# An antibody Fv against phosphoribosylaminoimidazole carboxylase ATPase subunit

The surface covered by this Fv was a patch of β-strands and adjoining loops, where hydrophobic side chains lay among threonines, glutamines and acidic residues. It belonged to the phosphoribosylaminoimidazole carboxylase ATPase subunit of Epsilonproteobacteria, of which the sequence used may be a single domain. All structures and effects on binding described here came from computation, not experiment.

Target sequence: MKNSNLFEIEQLPQIDSEIFETLIKHKNVTVKKIISNTLKTPQTFVQEEDEFVVLLKGCAKIEINGEIKKLKAGDWLFIPANTTHTLIKTKKTAVWLAVYIY

Starting Fv: VH: QVQLPESGPRLVKPSETLSLTCSVSGESISSGHKAWTWIRQHPGKGLEWIGNIFADGSTDYSPSLKTRLTISIDTSKNQFYLRLNSATAADTAVYYCARGIIIQSGGDGLARVIDVWGQGTTVTVSS VL: DIVMTQSPLSLPVTPGEPASISCRSSQSLQNKNRFNVLDWYLQKPGQSPQLLIYLGKFRASGVPDRFSGSGSGTYFTLKISRVEAEDVGVYYCMQGVQGSPTFGQGTKVEIK

Here is the predicted structure of the unmutated complex.
Amino acid sequence: MKNSNLFEIEQLPQIDSEIFETLIKHKNVTVKKIISNTLKTPQTFVQEEDEFVVLLKGCAKIEINGEIKKLKAGDWLFIPANTTHTLIKTKKTAVWLAVYIY
Amino acid sequence: QVQLPESGPRLVKPSETLSLTCSVSGESISSGHKAWTWIRQHPGKGLEWIGNIFADGSTDYSPSLKTRLTISIDTSKNQFYLRLNSATAADTAVYYCARGIIIQSGGDGLARVIDVWGQGTTVTVSS
Amino acid sequence: DIVMTQSPLSLPVTPGEPASISCRSSQSLQNKNRFNVLDWYLQKPGQSPQLLIYLGKFRASGVPDRFSGSGSGTYFTLKISRVEAEDVGVYYCMQGVQGSPTFGQGTKVEIK
């Protein structure tokens, strides 16, 4: 099994970019680790899955339903299916765990 | 708030070049990966996509206009431009500049959505 | 080029009643990630177009929830659950799945 520790970073993405790593894909559930490296360019997302996402390391600013949320490590969000959200920025290296439920 | 006022001559003679400027305010034109877009609307008719430009200078052009069309960008002035050579009466239209944003799904796939439009400027091609 | 065909081209409405506009494409608008790259715009009289619905079903910021989009593949519908006087104008669908976006011919919505 690769990377049993979510805080281990084998490859840091380029500045202003992200890497998505699928950890588990089982039935109706996909679990991904996301590494954001000093994101400055806002990134807009939408999925057909429900999403539970937790910020494990770093700080982030995200816009959802017209409201800006500032996240620190340990903060989590539930983003219902078909909800547009924008990751505005992250500080340094941010590590996320995302659970997508179909 | 992002605003995209268009400017340029309102009357162009046939065979001359139609030239327009879009001045972007409220956002740096080089911020992110966005399709800075020109669209026109002919009198009494629908909308027609002309083309777009990205901050790196790469362009996409409508195949029907490509041979006459140049879209350029000046990031230091926060502006992008439309040049349409050899104008004819068929080029009479309201011209809009617009912003295309890129939407992602979980790090996969991209979709461009035109989310902000300028107020439009009427250009008439006539003798 | 993908041809976009709207129906009806003219839609007289009574405020408070529902309205529905359809858009048909000559090819599927679904991309590899199953997004239907179909957007709806409203151009109110004397104004520039404004985004209402993107990717077939998502409302743009500030758009009232009486507007909804549905459909997939080659057939899409914009619905207004209760028409307001301010909803008059020309509605356009647009595909963005190919590199050259194309618009439908427009549906003029006006008060009877």

Binder residues carry H: or L: for the heavy or light chain, and target residues have no prefix. Numbering runs sequentially along each chain rather than by an antibody scheme. Each design was compared with the baseline, the best design up to that point.

## CDR-H3 and its neighbours along the target strand

The first design combined H:G106S in CDR-H3, L:F35M in CDR-L1 and L:F58D in CDR-L2. The backbone of H:G106 had hydrogen-bonded to K32, both phenylalanines had rested against V46, and L:F58 had also reached N82. Predicted binding was greatly reduced, and the Fv could not be placed reliably on the target. Losing two aromatic rings around a hydrophobic valine was a plausible cause, although no single swap could be blamed.

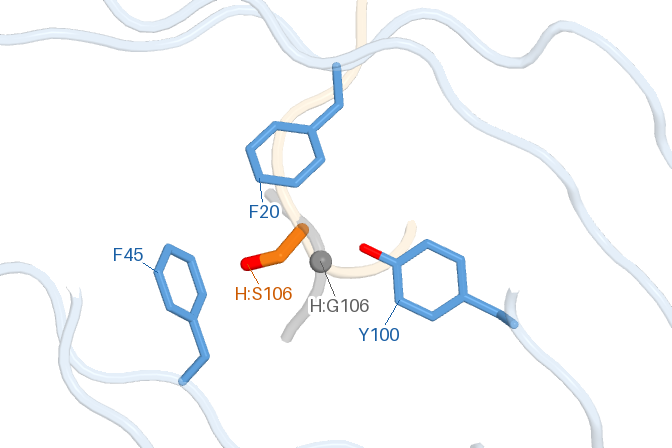
H:G106S near F20, F45 and Y100, with the old residue in gray, the new one in orange and target residues in blue. Dashes in these pictures mark polar contacts in a single prediction; some don't hold up in repeat predictions, and the text doesn't count them.

H:Q104T changed a CDR-H3 glutamine that had hydrogen-bonded to Q43, lain against F45 and paired its backbone with those of T44 and V46. This design came out behind in the prediction and gave no dependable binding geometry. Threonine is shorter and branches close to the backbone, so it probably could not reach across Q43 and F45.

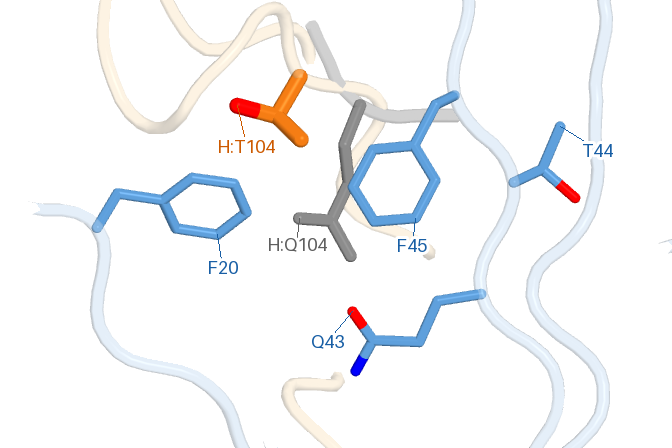
H:Q104T with F20, Q43, T44 and F45.

Further along the loop, H:G107A added a methyl group to a glycine that had only grazed F20 and F45. Predicted affinity was lower, and the position of the Fv became uncertain. The loop may have needed glycine's small size or backbone freedom here.

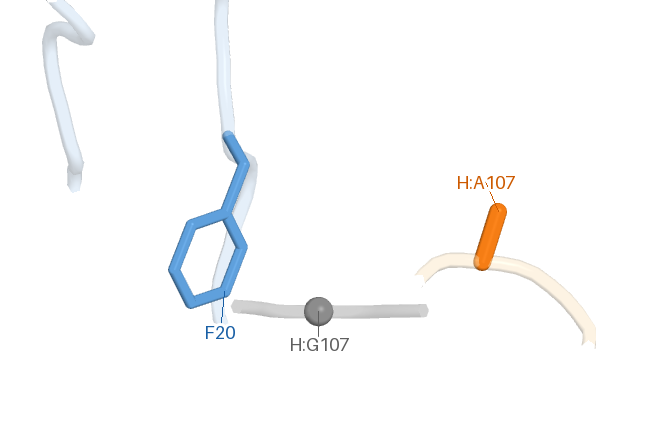
H:G107A beside F20, with the variant laid onto the baseline's pose.

H:Q104Y put an aromatic ring in place of the glutamine that had bonded to Q43 and leaned on F45. The modelled interface improved, and the swap entered the baseline. The tyrosine lay against both Q43 and F45 and kept the backbone hydrogen bonds to T44 and V46. Elsewhere, L:R34 gained contact with E48 and L:F58 with T84, while H:G106 lost its bond to K32. The broad ring apparently offered enough packing to outweigh the hydrogen bonds given up.

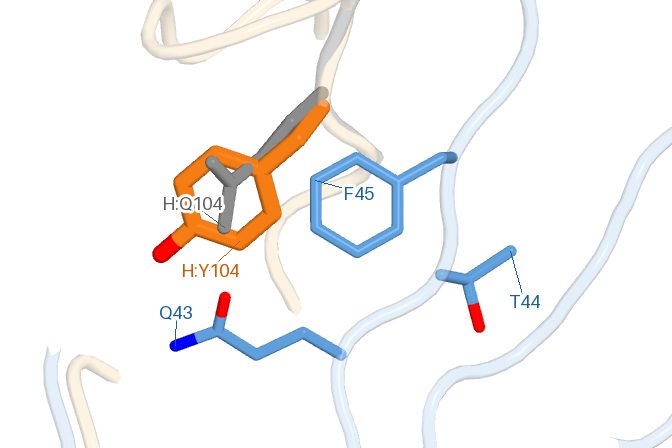
H:Q104Y with Q43, T44 and F45.

## CDR-H1 and CDR-L1

In CDR-H1, H:K34Y replaced a lysine that had made only glancing contact with T41. The design came out far ahead in the prediction and became the baseline. The tyrosine settled against T41, and its neighbours engaged as well: H:S31 gained a hydrogen bond to D16 and contact with T41, and H:H33 bonded to the D16 backbone. Exchanging a flexible, charged side chain for a ring probably helped to seat the whole loop.

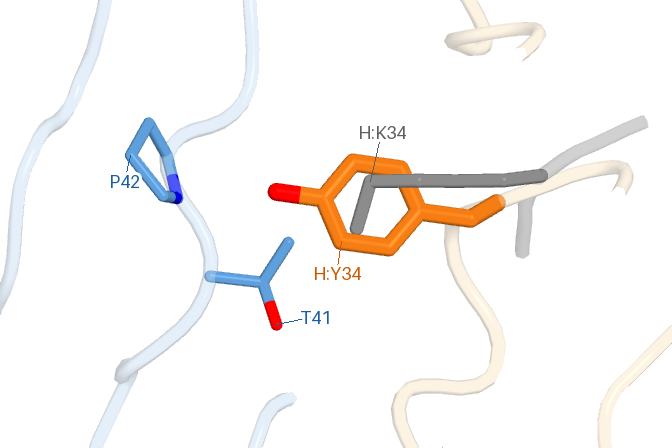
H:K34Y with T41 and P42.

L:F35S put a small polar residue where a phenylalanine had by then spanned V46, Q47 and E48. The modelled interface deteriorated sharply, leaving no trustworthy placement of the Fv. Made alone, this swap suggested that the ring's cover over that stretch was a major support, which serine was too small to provide.

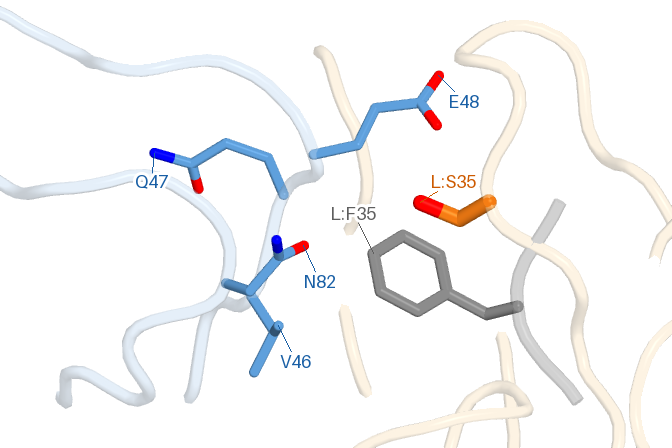
L:F35S with V46, Q47, E48 and N82.

H:H33R altered a histidine that had touched T41 and Q43 and hydrogen-bonded to Q43 and the D16 backbone. Predicted affinity was much lower. Arginine kept both hydrogen bonds but no longer lay against T41, and H:S31 lost its hold on D16 and T41. The compact histidine ring likely fitted the loop to this surface in a way that the longer side chain disturbed.

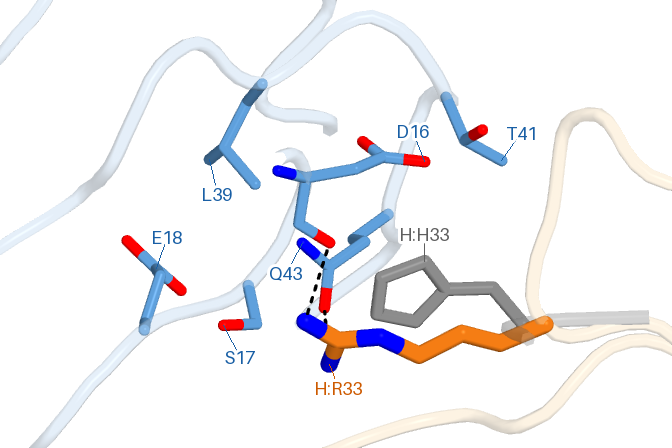
H:H33R with D16, S17, E18, L39, T41 and Q43.

## The light-chain side of the interface

L:F58G removed the CDR-L2 side chain that had covered V46, N82 and T84. The design underperformed by a wide margin in silico, and its binding geometry was unresolved. The ring's packing across the valine and the adjacent target loop seemed important, though glycine may also have loosened CDR-L2.

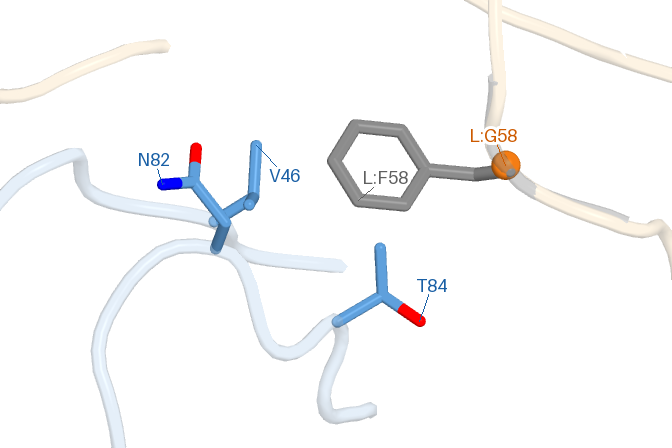
L:F58G with V46, N82 and T84, the variant superposed on the baseline's pose.

L:V37L lengthened a CDR-L1 residue that had made no consistent contact with the target. Predicted binding was essentially unchanged, and the baseline kept its valine. Leucine did not engage the target either, which probably explained the indifference.

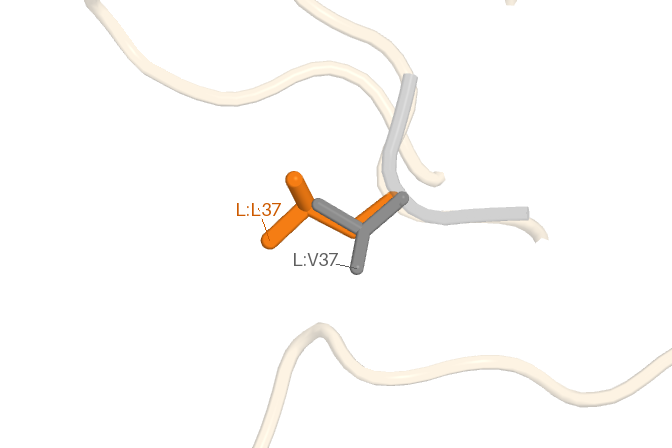
L:V37L, with no target residue close enough to be drawn.

The next design brought together H:G100A, L:Q30L and L:F58L. Of the old residues, only L:F58 had been in steady contact, with V46, N82 and T84. The combination came out behind in the prediction. L:L58 reached only N82, and the other two new residues made no lasting contact. H:I101 gained contact with T44, H:I103 with V46, and L:R34 formed a salt bridge with E49, but H:S31 let go of D16 and T41. Either the reduced cover from leucine or the change at CDR-H1 could have contributed, and the swaps were not tested separately.

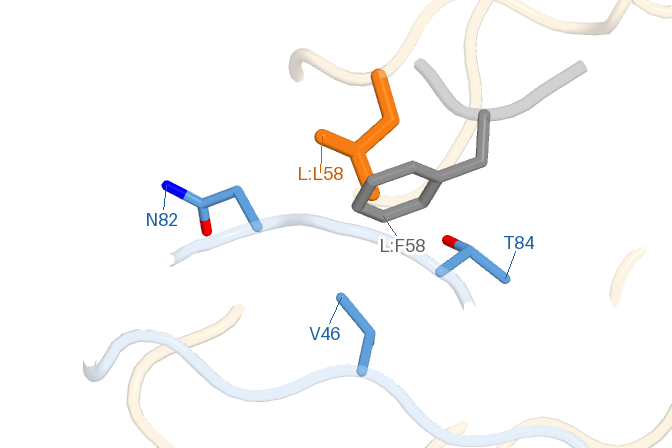
L:F58L with V46, N82 and T84.

L:F35W enlarged the ring that had lain over V46, Q47 and E48. Predicted binding was reduced. Tryptophan touched the same residues, but neighbouring L:R34 lost both its packing and its salt bridge with E48. The extra bulk may have displaced the arginine. Taken with the serine result, this suggested a site sized for phenylalanine.

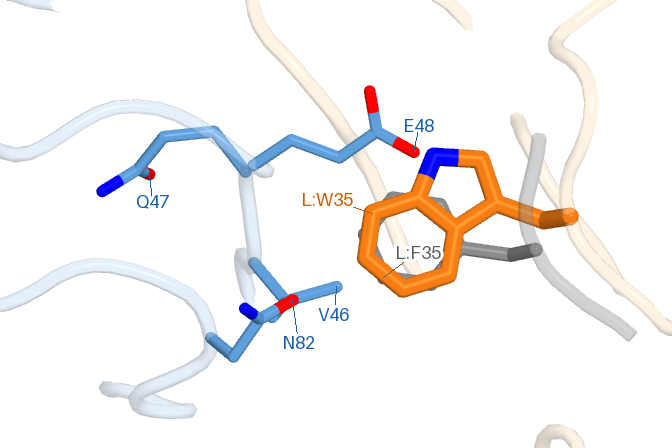
L:F35W with V46, Q47, E48 and N82.

L:R34I, L:F35I and the framework swap L:Y54S were made together. The arginine had formed the salt bridge with E48, the phenylalanine had covered V46 through E48, and the tyrosine had rested on T84. Predicted affinity was far lower, and no reliable complex emerged. Removing a charge pair and two rings at once probably stripped away much of the light chain's contribution, though the share of each swap was unknown.

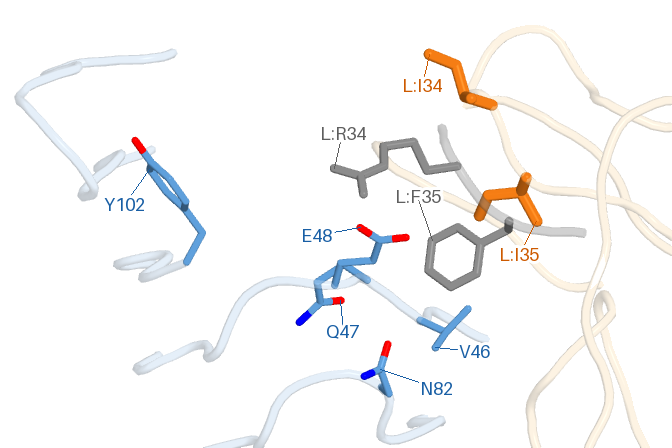
L:F35I and L:R34I with V46, Q47, E48, N82 and Y102.

## The CDR-H3 tip and its surroundings

Another design combined H:A55S in CDR-H2 with H:G106L and H:L110I in CDR-H3. H:A55 had made no steady contact, H:G106 had only brushed F20, F45 and Q47, and H:L110 had skimmed V46. The design outperformed the baseline in silico, and all three swaps were carried forward. H:L106 now nestled against K32, Q47, E49 and Y100, while contacts at the other two positions stayed as they were. Leucine can pack against a tyrosine ring and the carbon stems of long polar side chains, which made it the likeliest contributor, but no design isolated it.

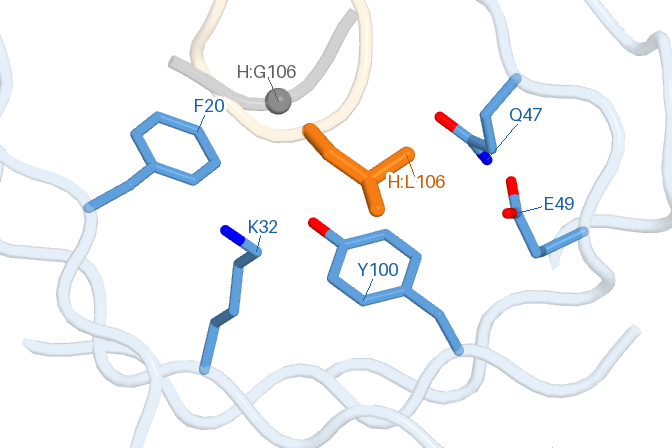
H:G106L with F20, K32, Q47, E49 and Y100.

H:Y104N, H:L106E and L:Y54N made three contact positions more polar. H:Y104 had lain on Q43 and F45 while pairing with the target backbone, H:L106 had met K32, Q47, E49 and Y100, and L:Y54 had touched T84. The modelled interface deteriorated severely, and the Fv had no well-defined position. The asparagines probably could not replace the rings' packing, and glutamate may have been repelled by E49 despite the nearby K32. These effects could not be separated.

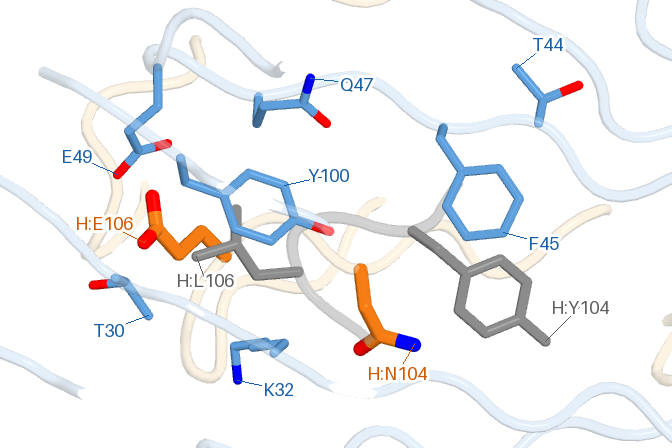
H:L106E and H:Y104N laid onto the baseline's pose, with T30, K32, T44, F45, Q47, E49 and Y100.

H:G107A was then made again, this time next to H:L106, at a glycine that had lightly touched F20. Predicted affinity was lower than the baseline's. Both the alanine and H:L106 now pressed against F20, and H:L106 lost contact with E49. The added packing did not explain the result, but setbacks in two backgrounds suggested that the loop's shape depended on glycine.

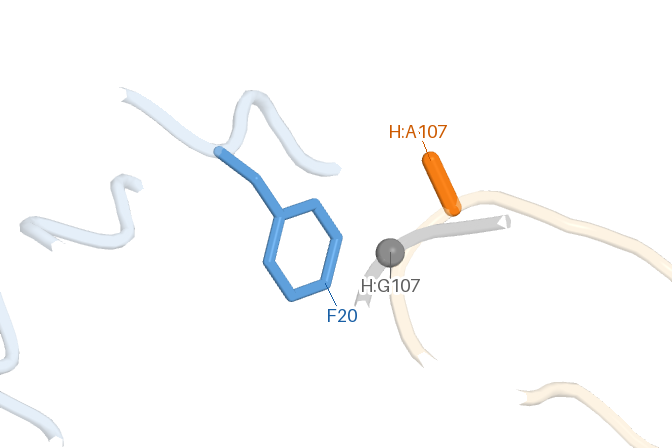
H:G107A beside F20.

## The interface as a whole

The best design carried H:K34Y, H:A55S, H:Q104Y, H:G106L and H:L110I, with the light chain unchanged. It came out far ahead of the starting Fv in the prediction, and its interface was modelled with confidence.

Final Fv: VH: QVQLPESGPRLVKPSETLSLTCSVSGESISSGHYAWTWIRQHPGKGLEWIGNIFSDGSTDYSPSLKTRLTISIDTSKNQFYLRLNSATAADTAVYYCARGIIIYSLGDGIARVIDVWGQGTTVTVSS VL: DIVMTQSPLSLPVTPGEPASISCRSSQSLQNKNRFNVLDWYLQKPGQSPQLLIYLGKFRASGVPDRFSGSGSGTYFTLKISRVEAEDVGVYYCMQGVQGSPTFGQGTKVEIK

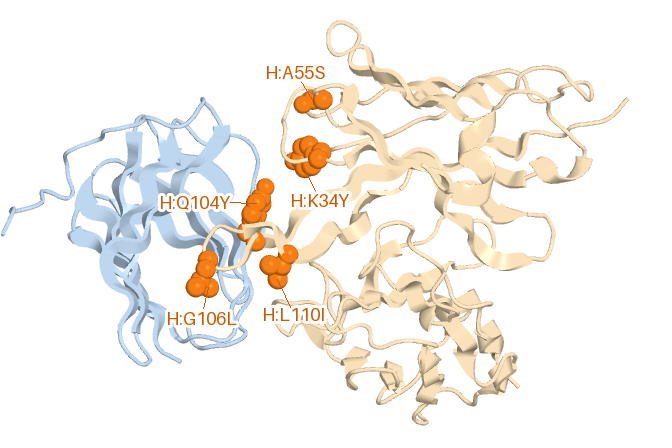
The whole final complex, with the target in pale blue, the binder in pale orange and the side chains that differ from the start as orange spheres.

The predictions favored a binder that paired its CDR-H3 backbone with T44 and V46 and surrounded that strand with rings. Tyrosine suited H:104, over Q43 and F45, and H:34, against T41, where H:S31 and the compact H:H33 added hydrogen bonds around D16, T41 and Q43. On the light chain, phenylalanine did best at both L:35 and L:58, each in contact with V46. Less direct evidence supported leucine at H:106 against K32, Q47, E49 and Y100, arginine at L:34 for the salt bridge with E48, and tyrosine at L:54 on T84.

The predictions disfavored small or non-aromatic replacements for the light-chain rings, short polar residues at H:104 and alanine in place of H:G107. They also went against tryptophan at L:35 and arginine at H:33, larger side chains that kept most or all of their own contacts while a neighbour lost its grip on the target.